# Nanobody mutations at the surface of a PadR-family protein

The nanobody (VHH) covered a mixed surface of strands, helices and loops on its target, a transcription regulator PadR N-terminal domain-containing protein from Mycoplasmatota. All structures and binding effects described here came from computation rather than experiment.

Target sequence: MNDNKNVIFGDTLRGYTEKIILSILSNEDLYGYKINKIIETRTNHSLIFNEATLYTTFQRLEKFGYITSYWVKNDNLPKKKYYAITKEGVSFLANCKFEWKRTKELIDLFL

Starting nanobody: QVQLVESGGGLVQPGRSLRLSCAASGYGSEYLTKAWYRQAPGKQRELVASISYAGSTKYADSVKGRFTISRDNGKNTVYLQMNSLKPEDTAVYYCNVGRGAYWGQGTQVTVSS

A model of the two together, with the target as the first chain:
């Protein structure tokens, strides 16, 4: 039974939204809707963020200098705001990956 | 505003190599995804290769193994090394920055014996 793998606890994932977004943006510049679609698809629909949560997270990441944004004009559609990871964002993500690996190794000793 | 300066196009024989360069300038442009597109006569413009700030690359199937995209983030410049050129690589090559936000003027690459 894998039911516990599909349960998303608010506090369990609260601190990881930034890291997930940075990881996605390290592969390509994207706009908010596409970022959410990638998260949804990669997690097999186990994790879907509402737009307010994503927008707040983008604002925080940009305030800290981990991402930057720019507008892309679409033909007959409103402009889309794209996000790109910065040098500081790449460095922060690298540290996050190291800390996650260490954390997983420690927790795996008991679970 | 982002400005793009392209170079490196020309006429070459099949089997030879060319290197395209595109220097970008403008606040924040160094972080944006950079790409090369090409448009052959009678065909639609197609993505050739792209590279993110962190170095993640994508290639069109027709150029895999022959072309290499790279970027120098310190110079805010993207390169396309084109090896083993074939007549079907003949096209106008366009530098693109910011996923369609900014385009270069295009540079002609012609591969002919």
């Amino acid at each position: 039974m894998n039911d516990n793998k599909n349960v998303i606890f608010g506090d369990t994932l609260r601190g990881y939204t930034e890291k997930i977004i940075l990881s996605i943006l390290s592969n390509e510049d994207l706009y908010g809707y596409k970022i959410n679609k990638i998260i949804e698809t990669r997690t097999n629909h186990s994790l879907i963020f509402n737009e307010a949560t994503l927008y707040t997270t983008f604002q925080r990441l940009e305030k800290f200098g981990y991402i930057t944004s720019y507008w892309v004009k679409n033909d007959n559609l409103p402009k889309k705001k794209y996000y790109a990871i910065t040098k500081e964002g790449v460095s922060f993500l690298a540290n996050c990956k190291f800390e996650w690996k260490r954390t997983k190794e420690l927790i795996d000793l008991f679970l | 505003q982002v400005q793009l300066v392209e170079s490196g196009g020309g006429l070459v024989q099949p089997g030879r190599s060319l290197r395209l360069s595109c220097a970008a300038s403008g606040y924040g442009s160094e972080y944006l995804t950079k790409a090369w597109y090409r448009q052959a006569p009678g065909k639609q413009r197609e993505l050739v290769a792209s590279i993110s700030y962190a170095g993640s690359t994508k290639y069109a199937d027709s150029v895999k193994g022959r072309f290499t995209i790279s970027r120098d983030n310190g110079k805010n410049t993207v390169y396309l090394q084109m090896n083993s050129l074939k007549p079907e690589d003949t096209a106008v090559y366009y530098c693109n920055v910011g996923r369609g936000a900014y385009w270069g003027q295009g540079t002609q690459v012609t591969v002919s014996s």

Residues are numbered sequentially along each chain, without an antibody numbering scheme. On the target, the site ran from a helix (L25 to N27) into an acidic loop (E28, D29). It also took in strand residues T68 to V72, Y82, A84 and I85, loop residue T86, and helical K87, E88 and V90. Each variant was compared with the baseline, the best design up to that point.

## S52N

S52N in CDR2 made predicted binding much stronger. The serine had hydrogen-bonded to the backbone of target S26, and asparagine reached the backbone of L25 as well. Its longer amide side chain probably suited the exposed backbone near the end of this helix. Although binder R99 stopped packing on target D29, the variant became the baseline.

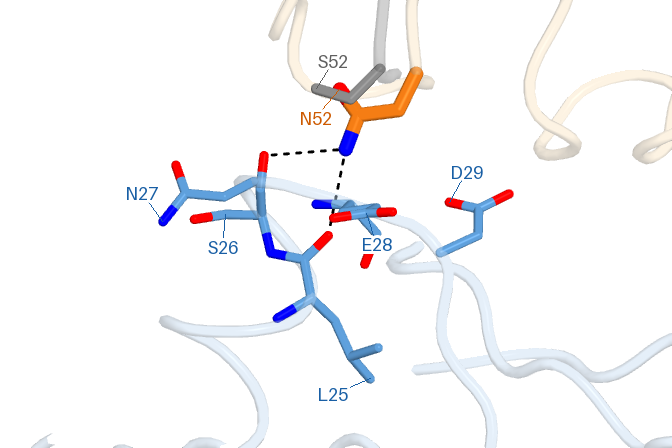
S52N beside target L25 to D29, with the old side chain gray, the new one orange and target residues blue. These views use one predicted model apiece and draw its polar contacts as dashes; the description keeps to bonds found in a majority of the models.

## Y31L+L32V

With Y31L+L32V in CDR1, predicted binding was far weaker. Y31 had packed on target T68, T86 and K87, and L32 on target Y70, but the variant could not be placed reliably. Smaller aliphatic side chains may have covered this surface poorly, though the two effects were not separated.

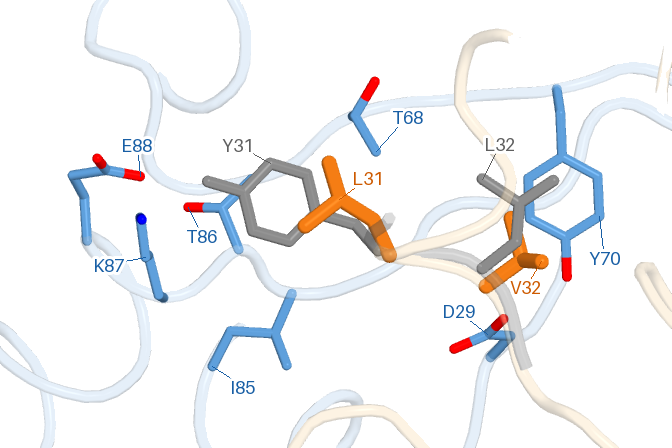
Y31L+L32V near target T68, Y70, T86 and K87.

## T33K

The CDR1 mutation T33K sharply weakened predicted binding. Threonine had hydrogen-bonded to target D29 through both backbone and side chain. Lysine offered a complementary charge, yet no dependable complex emerged, suggesting that it was too long for so close an approach.

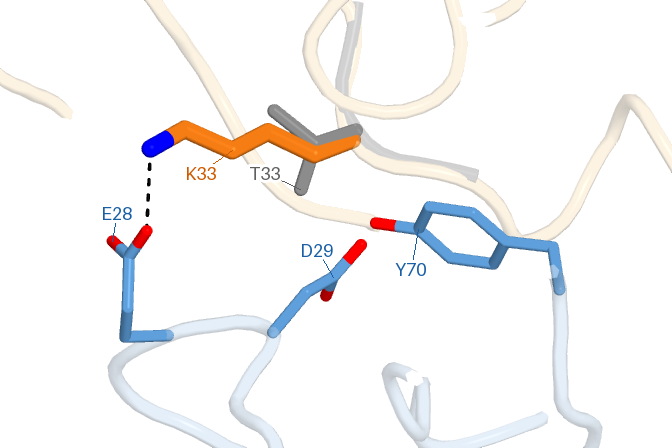
T33K with target E28, D29 and Y70.

## Y53F+A54G

Predicted binding was much weaker for Y53F+A54G in CDR2. Y53 had rested on target T86, K87 and V90, and A54 on target S26. The pair removed a hydroxyl and a methyl group and left the binding orientation uncertain. Either loss, or the flexibility of glycine, could have been responsible.

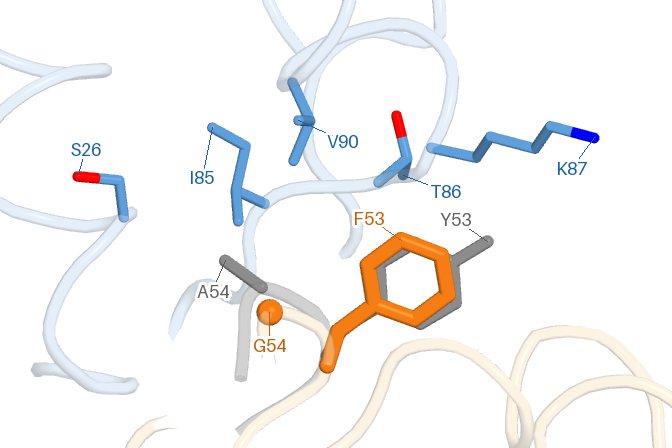
Y53F+A54G near target S26, T86, K87 and V90.

## R99G

R99G in CDR3 left predicted binding far weaker. Arginine had formed a salt bridge with target E28, hydrogen-bonded to the D29 backbone and packed on V72 and Y82. The glycine variant had no well-defined placement, perhaps because removing the whole side chain sacrificed packing and loosened the loop.

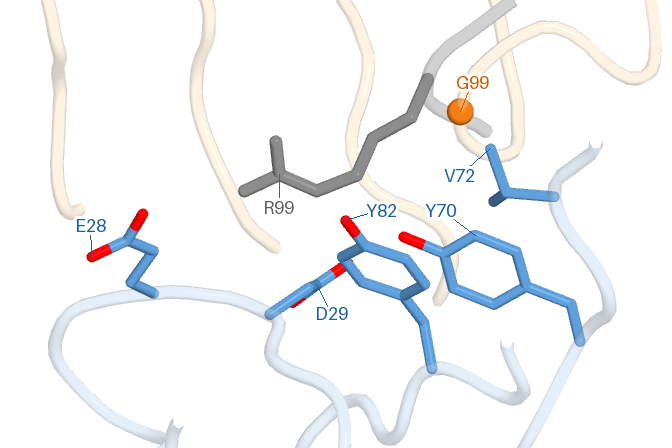
R99G among target E28, D29, V72 and Y82.

## Y31W

Y31W produced much weaker predicted binding. The tyrosine's packing on target T68, T86 and K87 gave way to an unresolved interface. Aromatic character alone was apparently insufficient, and the broader indole may have fitted poorly.

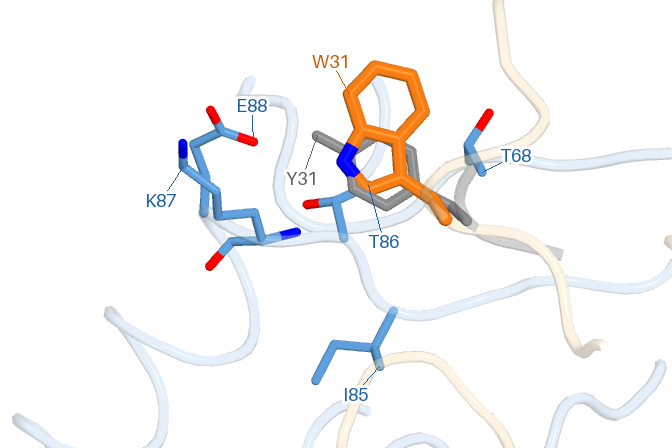
Y31W beside target T68, T86 and K87.

## Y31H+S56E

For Y31H+S56E, predicted binding was again far weaker, and no trustworthy pose was found. Histidine offered a smaller ring to the target's T68, T86 and K87 patch. In CDR2, S56 had packed on target N27 and hydrogen-bonded to its backbone, so glutamate may have brought negative charge close to the acidic loop. The individual effects remained unknown.

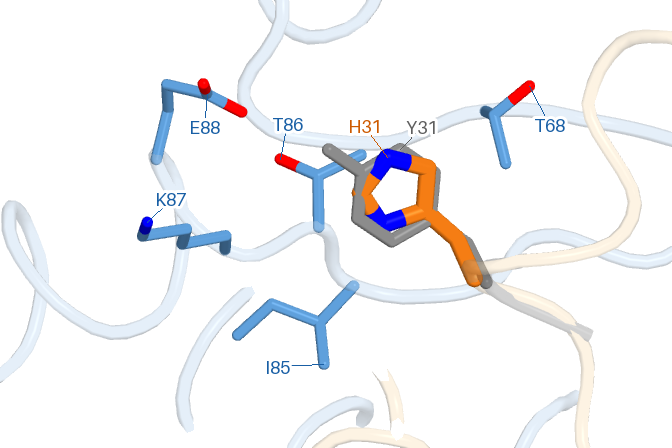
Y31H with target T68, T86 and K87.

## Y31Q+T33R

Y31Q+T33R greatly weakened predicted binding. Glutamine removed the ring that lay on target T68, T86 and K87, while arginine replaced the short hydrogen-bonding partner of target D29. No reliable interface remained to inspect, but lost packing and crowding were both plausible.

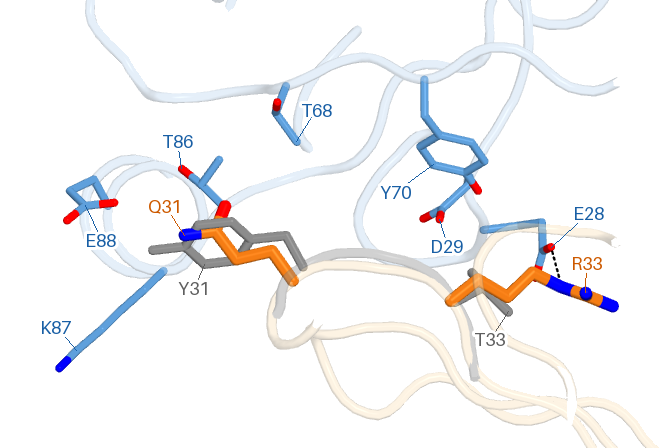
Y31Q+T33R near target D29, T68, T86 and K87.

## G98N

G98N in CDR3 also gave much weaker predicted binding. Glycine had only grazed target Y70 and V72, yet its replacement left the complex ill defined. The position may have lacked room for asparagine or needed a backbone shape accessible mainly to glycine.

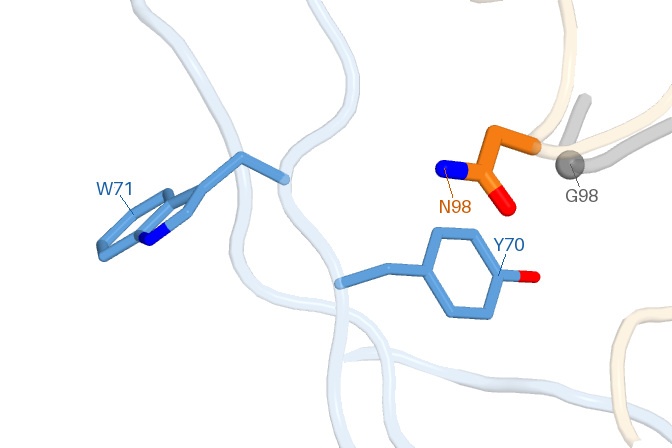
G98N next to target Y70 and W71.

## Y53W

Predicted binding became far weaker with Y53W. Tyrosine had packed on target T86, K87 and V90, whereas the tryptophan variant found no convincing placement. The larger ring probably matched the start of this helix less well.

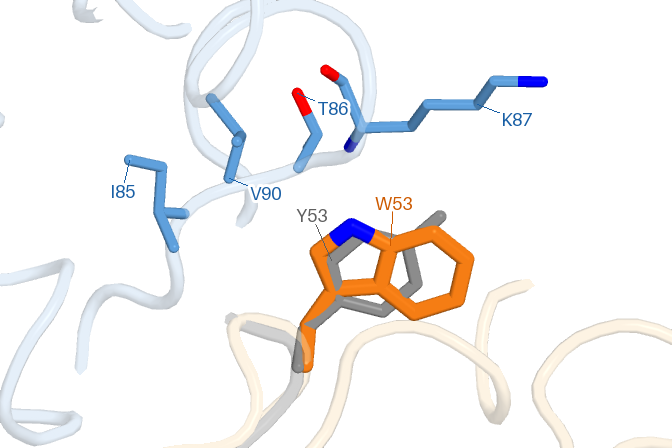
Y53W beside target T86, K87 and V90.

## L32G

L32G left predicted binding essentially unchanged. Leucine had packed on target Y70, and glycine only brushed D29, Y70 and A84. The leucine side chain therefore seemed to contribute little overall. The baseline kept L32.

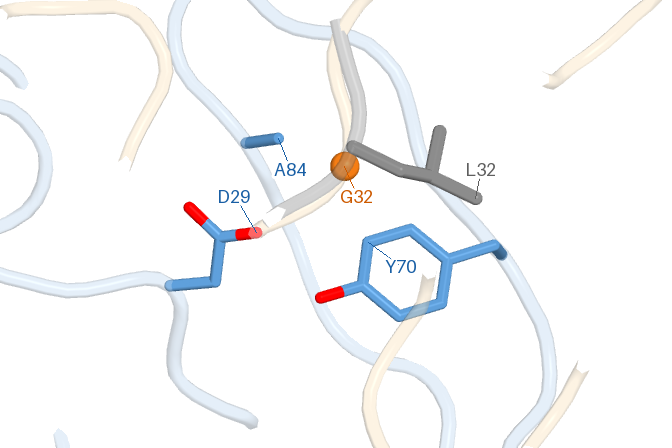
L32G with target D29, Y70 and A84.

## T33Y

T33Y made predicted binding much weaker. In place of threonine's hydrogen bonds to target D29, there was no dependable interface. As with lysine, the likely difficulty was a large side chain where the binder backbone lay close to the target.

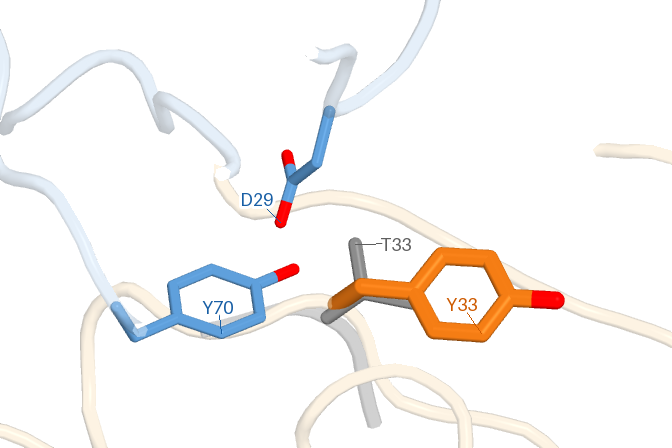
T33Y near target D29 and Y70.

## T33A+R99P

With T33A+R99P, predicted binding stayed about the same. A33 lost the side-chain hydrogen bond to target D29 but kept the backbone bond and packed on that residue. P99 gave up arginine's polar contacts with target E28 and D29 and packed on Y70 and Y82. These lost bonds thus appeared dispensable in combination, although one mutation could have offset the other. The pair was not adopted.

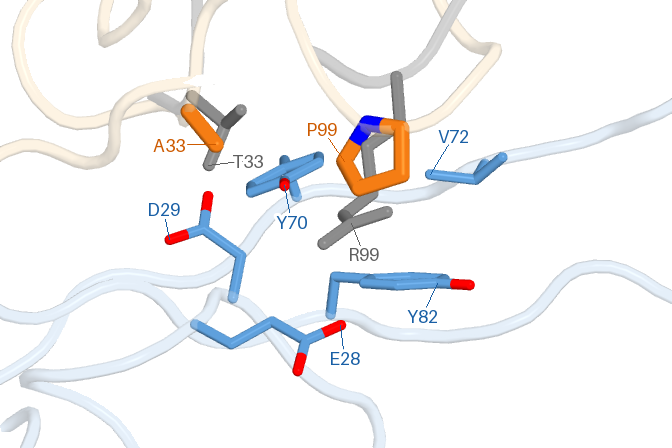
T33A+R99P among target E28, D29, Y70 and Y82.

## R99V

R99V strengthened predicted binding. Valine gave up the salt bridge to target E28, the hydrogen bond to the D29 backbone and the V72 contact, and packed on D29 and Y82. Binder T33 also gained packing on D29, and binder A101 on target Y70. Taken with the glycine and proline variants, this suggested that packing or loop restraint mattered more here than charge. R99V joined S52N in the baseline.

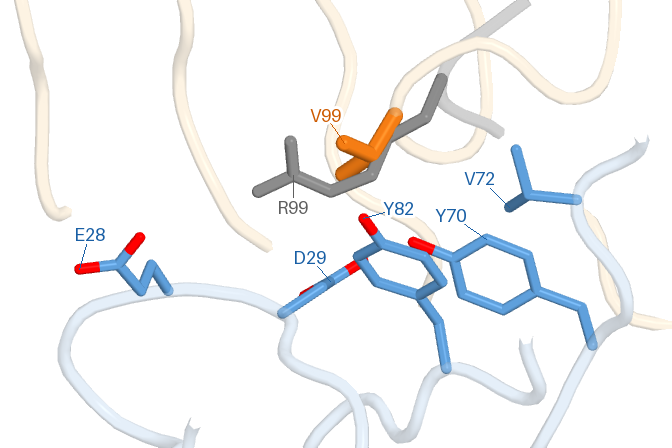
R99V with target E28, D29, Y70, V72 and Y82.

## Y31W+G98N

Combining Y31W+G98N gave far weaker predicted binding. The pair enlarged both the residue on target T68, T86 and K87 and the one skimming Y70 and V72, and no reliable pose resulted. Each mutation had behaved this way alone, and the V99 background did not rescue the combination.

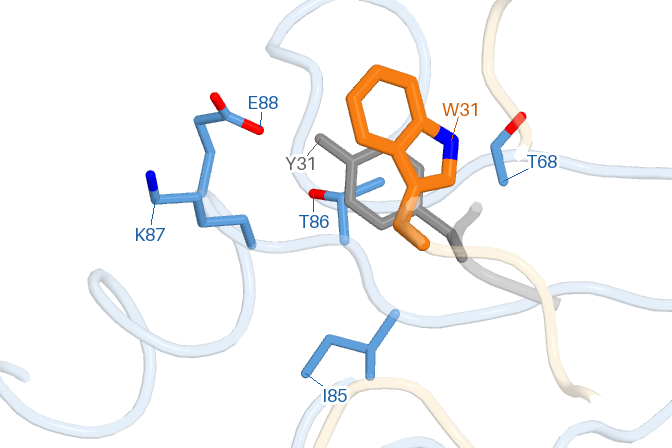
Y31W beside target T68, T86 and K87.

## Y31N

Predicted binding was much weaker with Y31N. Asparagine still packed on target T86 and added a hydrogen bond to the K87 backbone, but it lost tyrosine's packing on T68 and K87. Binder T33 also stopped packing on target D29. The new bond apparently could not replace the ring's coverage.

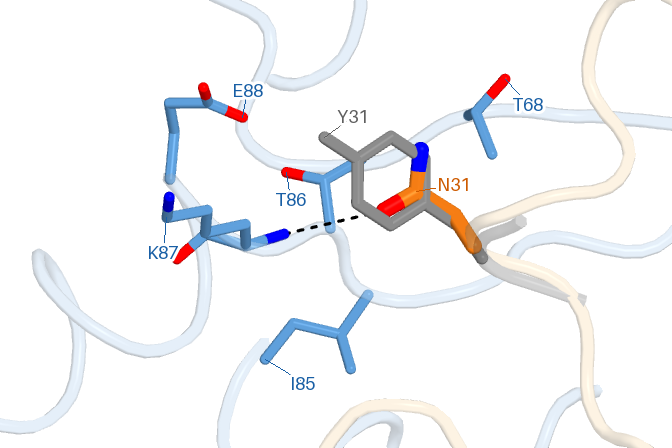
Y31N near target T68, T86 and K87.

## G98D+A101L

G98D+A101L in CDR3 weakened predicted binding by a wide margin. G98 had lightly touched target Y70 and V72, and A101 had packed on Y70, but the variant's placement was uncertain. Crowding at position 98 would agree with G98N, although the added charge or the leucine could also have contributed.

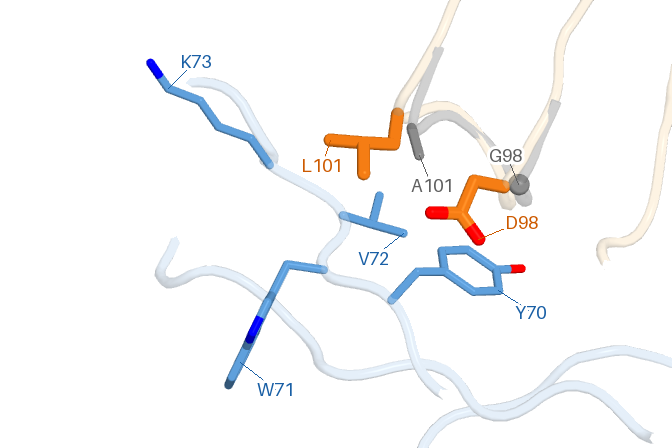
G98D+A101L laid onto the earlier design's pose, beside target Y70 to K73.

## L32Y+A54T

Predicted binding was stronger with L32Y+A54T. Y32 extended leucine's packing on target Y70 to T68, while T54 kept alanine's contact with target S26 and added a hydrogen bond to its backbone. Elsewhere, binder V99 gained a backbone hydrogen bond to Y70, and binder Y53 picked up packing on target V90.

Binder N52 and S56 lost their hydrogen bonds to the backbones of target L25 and N27, respectively, and V99 no longer packed on D29. Broader aromatic coverage and the added hydroxyl may have outweighed these losses, but neither mutation was tested alone. Both entered the baseline.

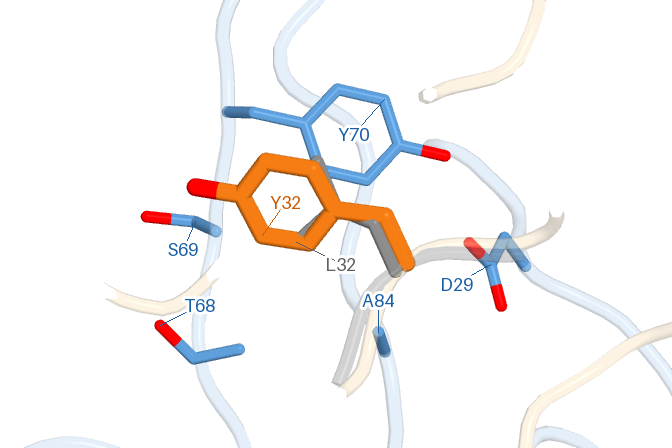
L32Y with target D29, T68, Y70 and A84.

## Y53R

Y53R made predicted binding far weaker. Arginine retained packing on target T86 and K87 but lost V90. Binder N52 gained a hydrogen bond to the backbone of target N27, while binder S56 stopped packing on that residue. A flexible, positive side chain beside K87 was probably a poor substitute for the tyrosine ring.

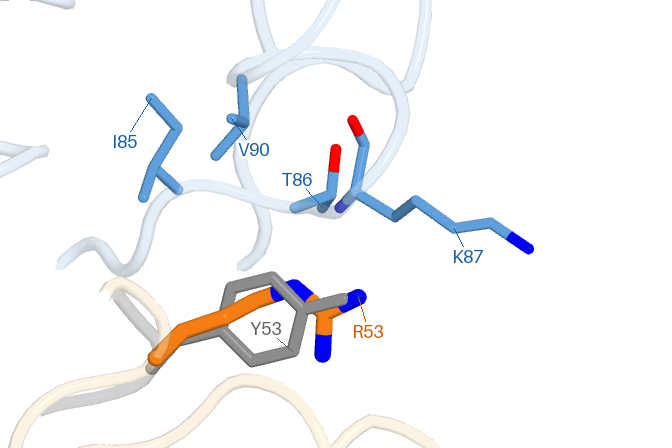
Y53R beside target T86, K87 and V90.

## Final design

The best design carried L32Y+S52N+A54T+R99V. Its modelled interface was confident, and its predicted binding was much stronger than that of the starting nanobody.

Final sequence: QVQLVESGGGLVQPGRSLRLSCAASGYGSEYYTKAWYRQAPGKQRELVASINYTGSTKYADSVKGRFTISRDNGKNTVYLQMNSLKPEDTAVYYCNVGVGAYWGQGTQVTVSS

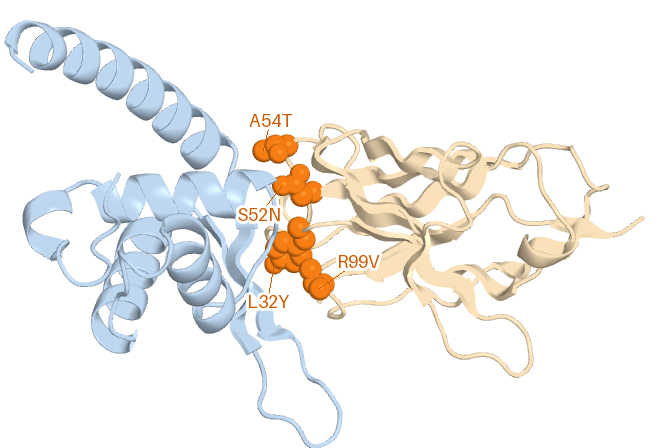
The final complex, with the target pale blue, the binder pale orange and side chains that differ from the start as orange spheres.

## What the target asked of a binder

The predictions favored tyrosine at binder positions 31 and 53, covering target T68, T86, K87 and V90. Every variant replacing either had much weaker predicted binding, though several carried a second mutation. Position 32 was more permissive, accepting glycine alone and tyrosine together with T54.

Around target S26, short polar side chains that bonded to backbone were favored: N52 most clearly, and T54 as part of a pair. S56 packed on target N27 and K58 formed a salt bridge with target E28, but neither contribution was isolated. Position 33 appeared to need a small residue that preserved its backbone bond to target D29.

In CDR3, the predictions favored glycine at 98 and compact valine at 99 against target Y82, with A101 resting on target Y70. They argued against bulk at 33, asparagine at 98, glycine at 99, and relying on positive charge to engage the acidic loop.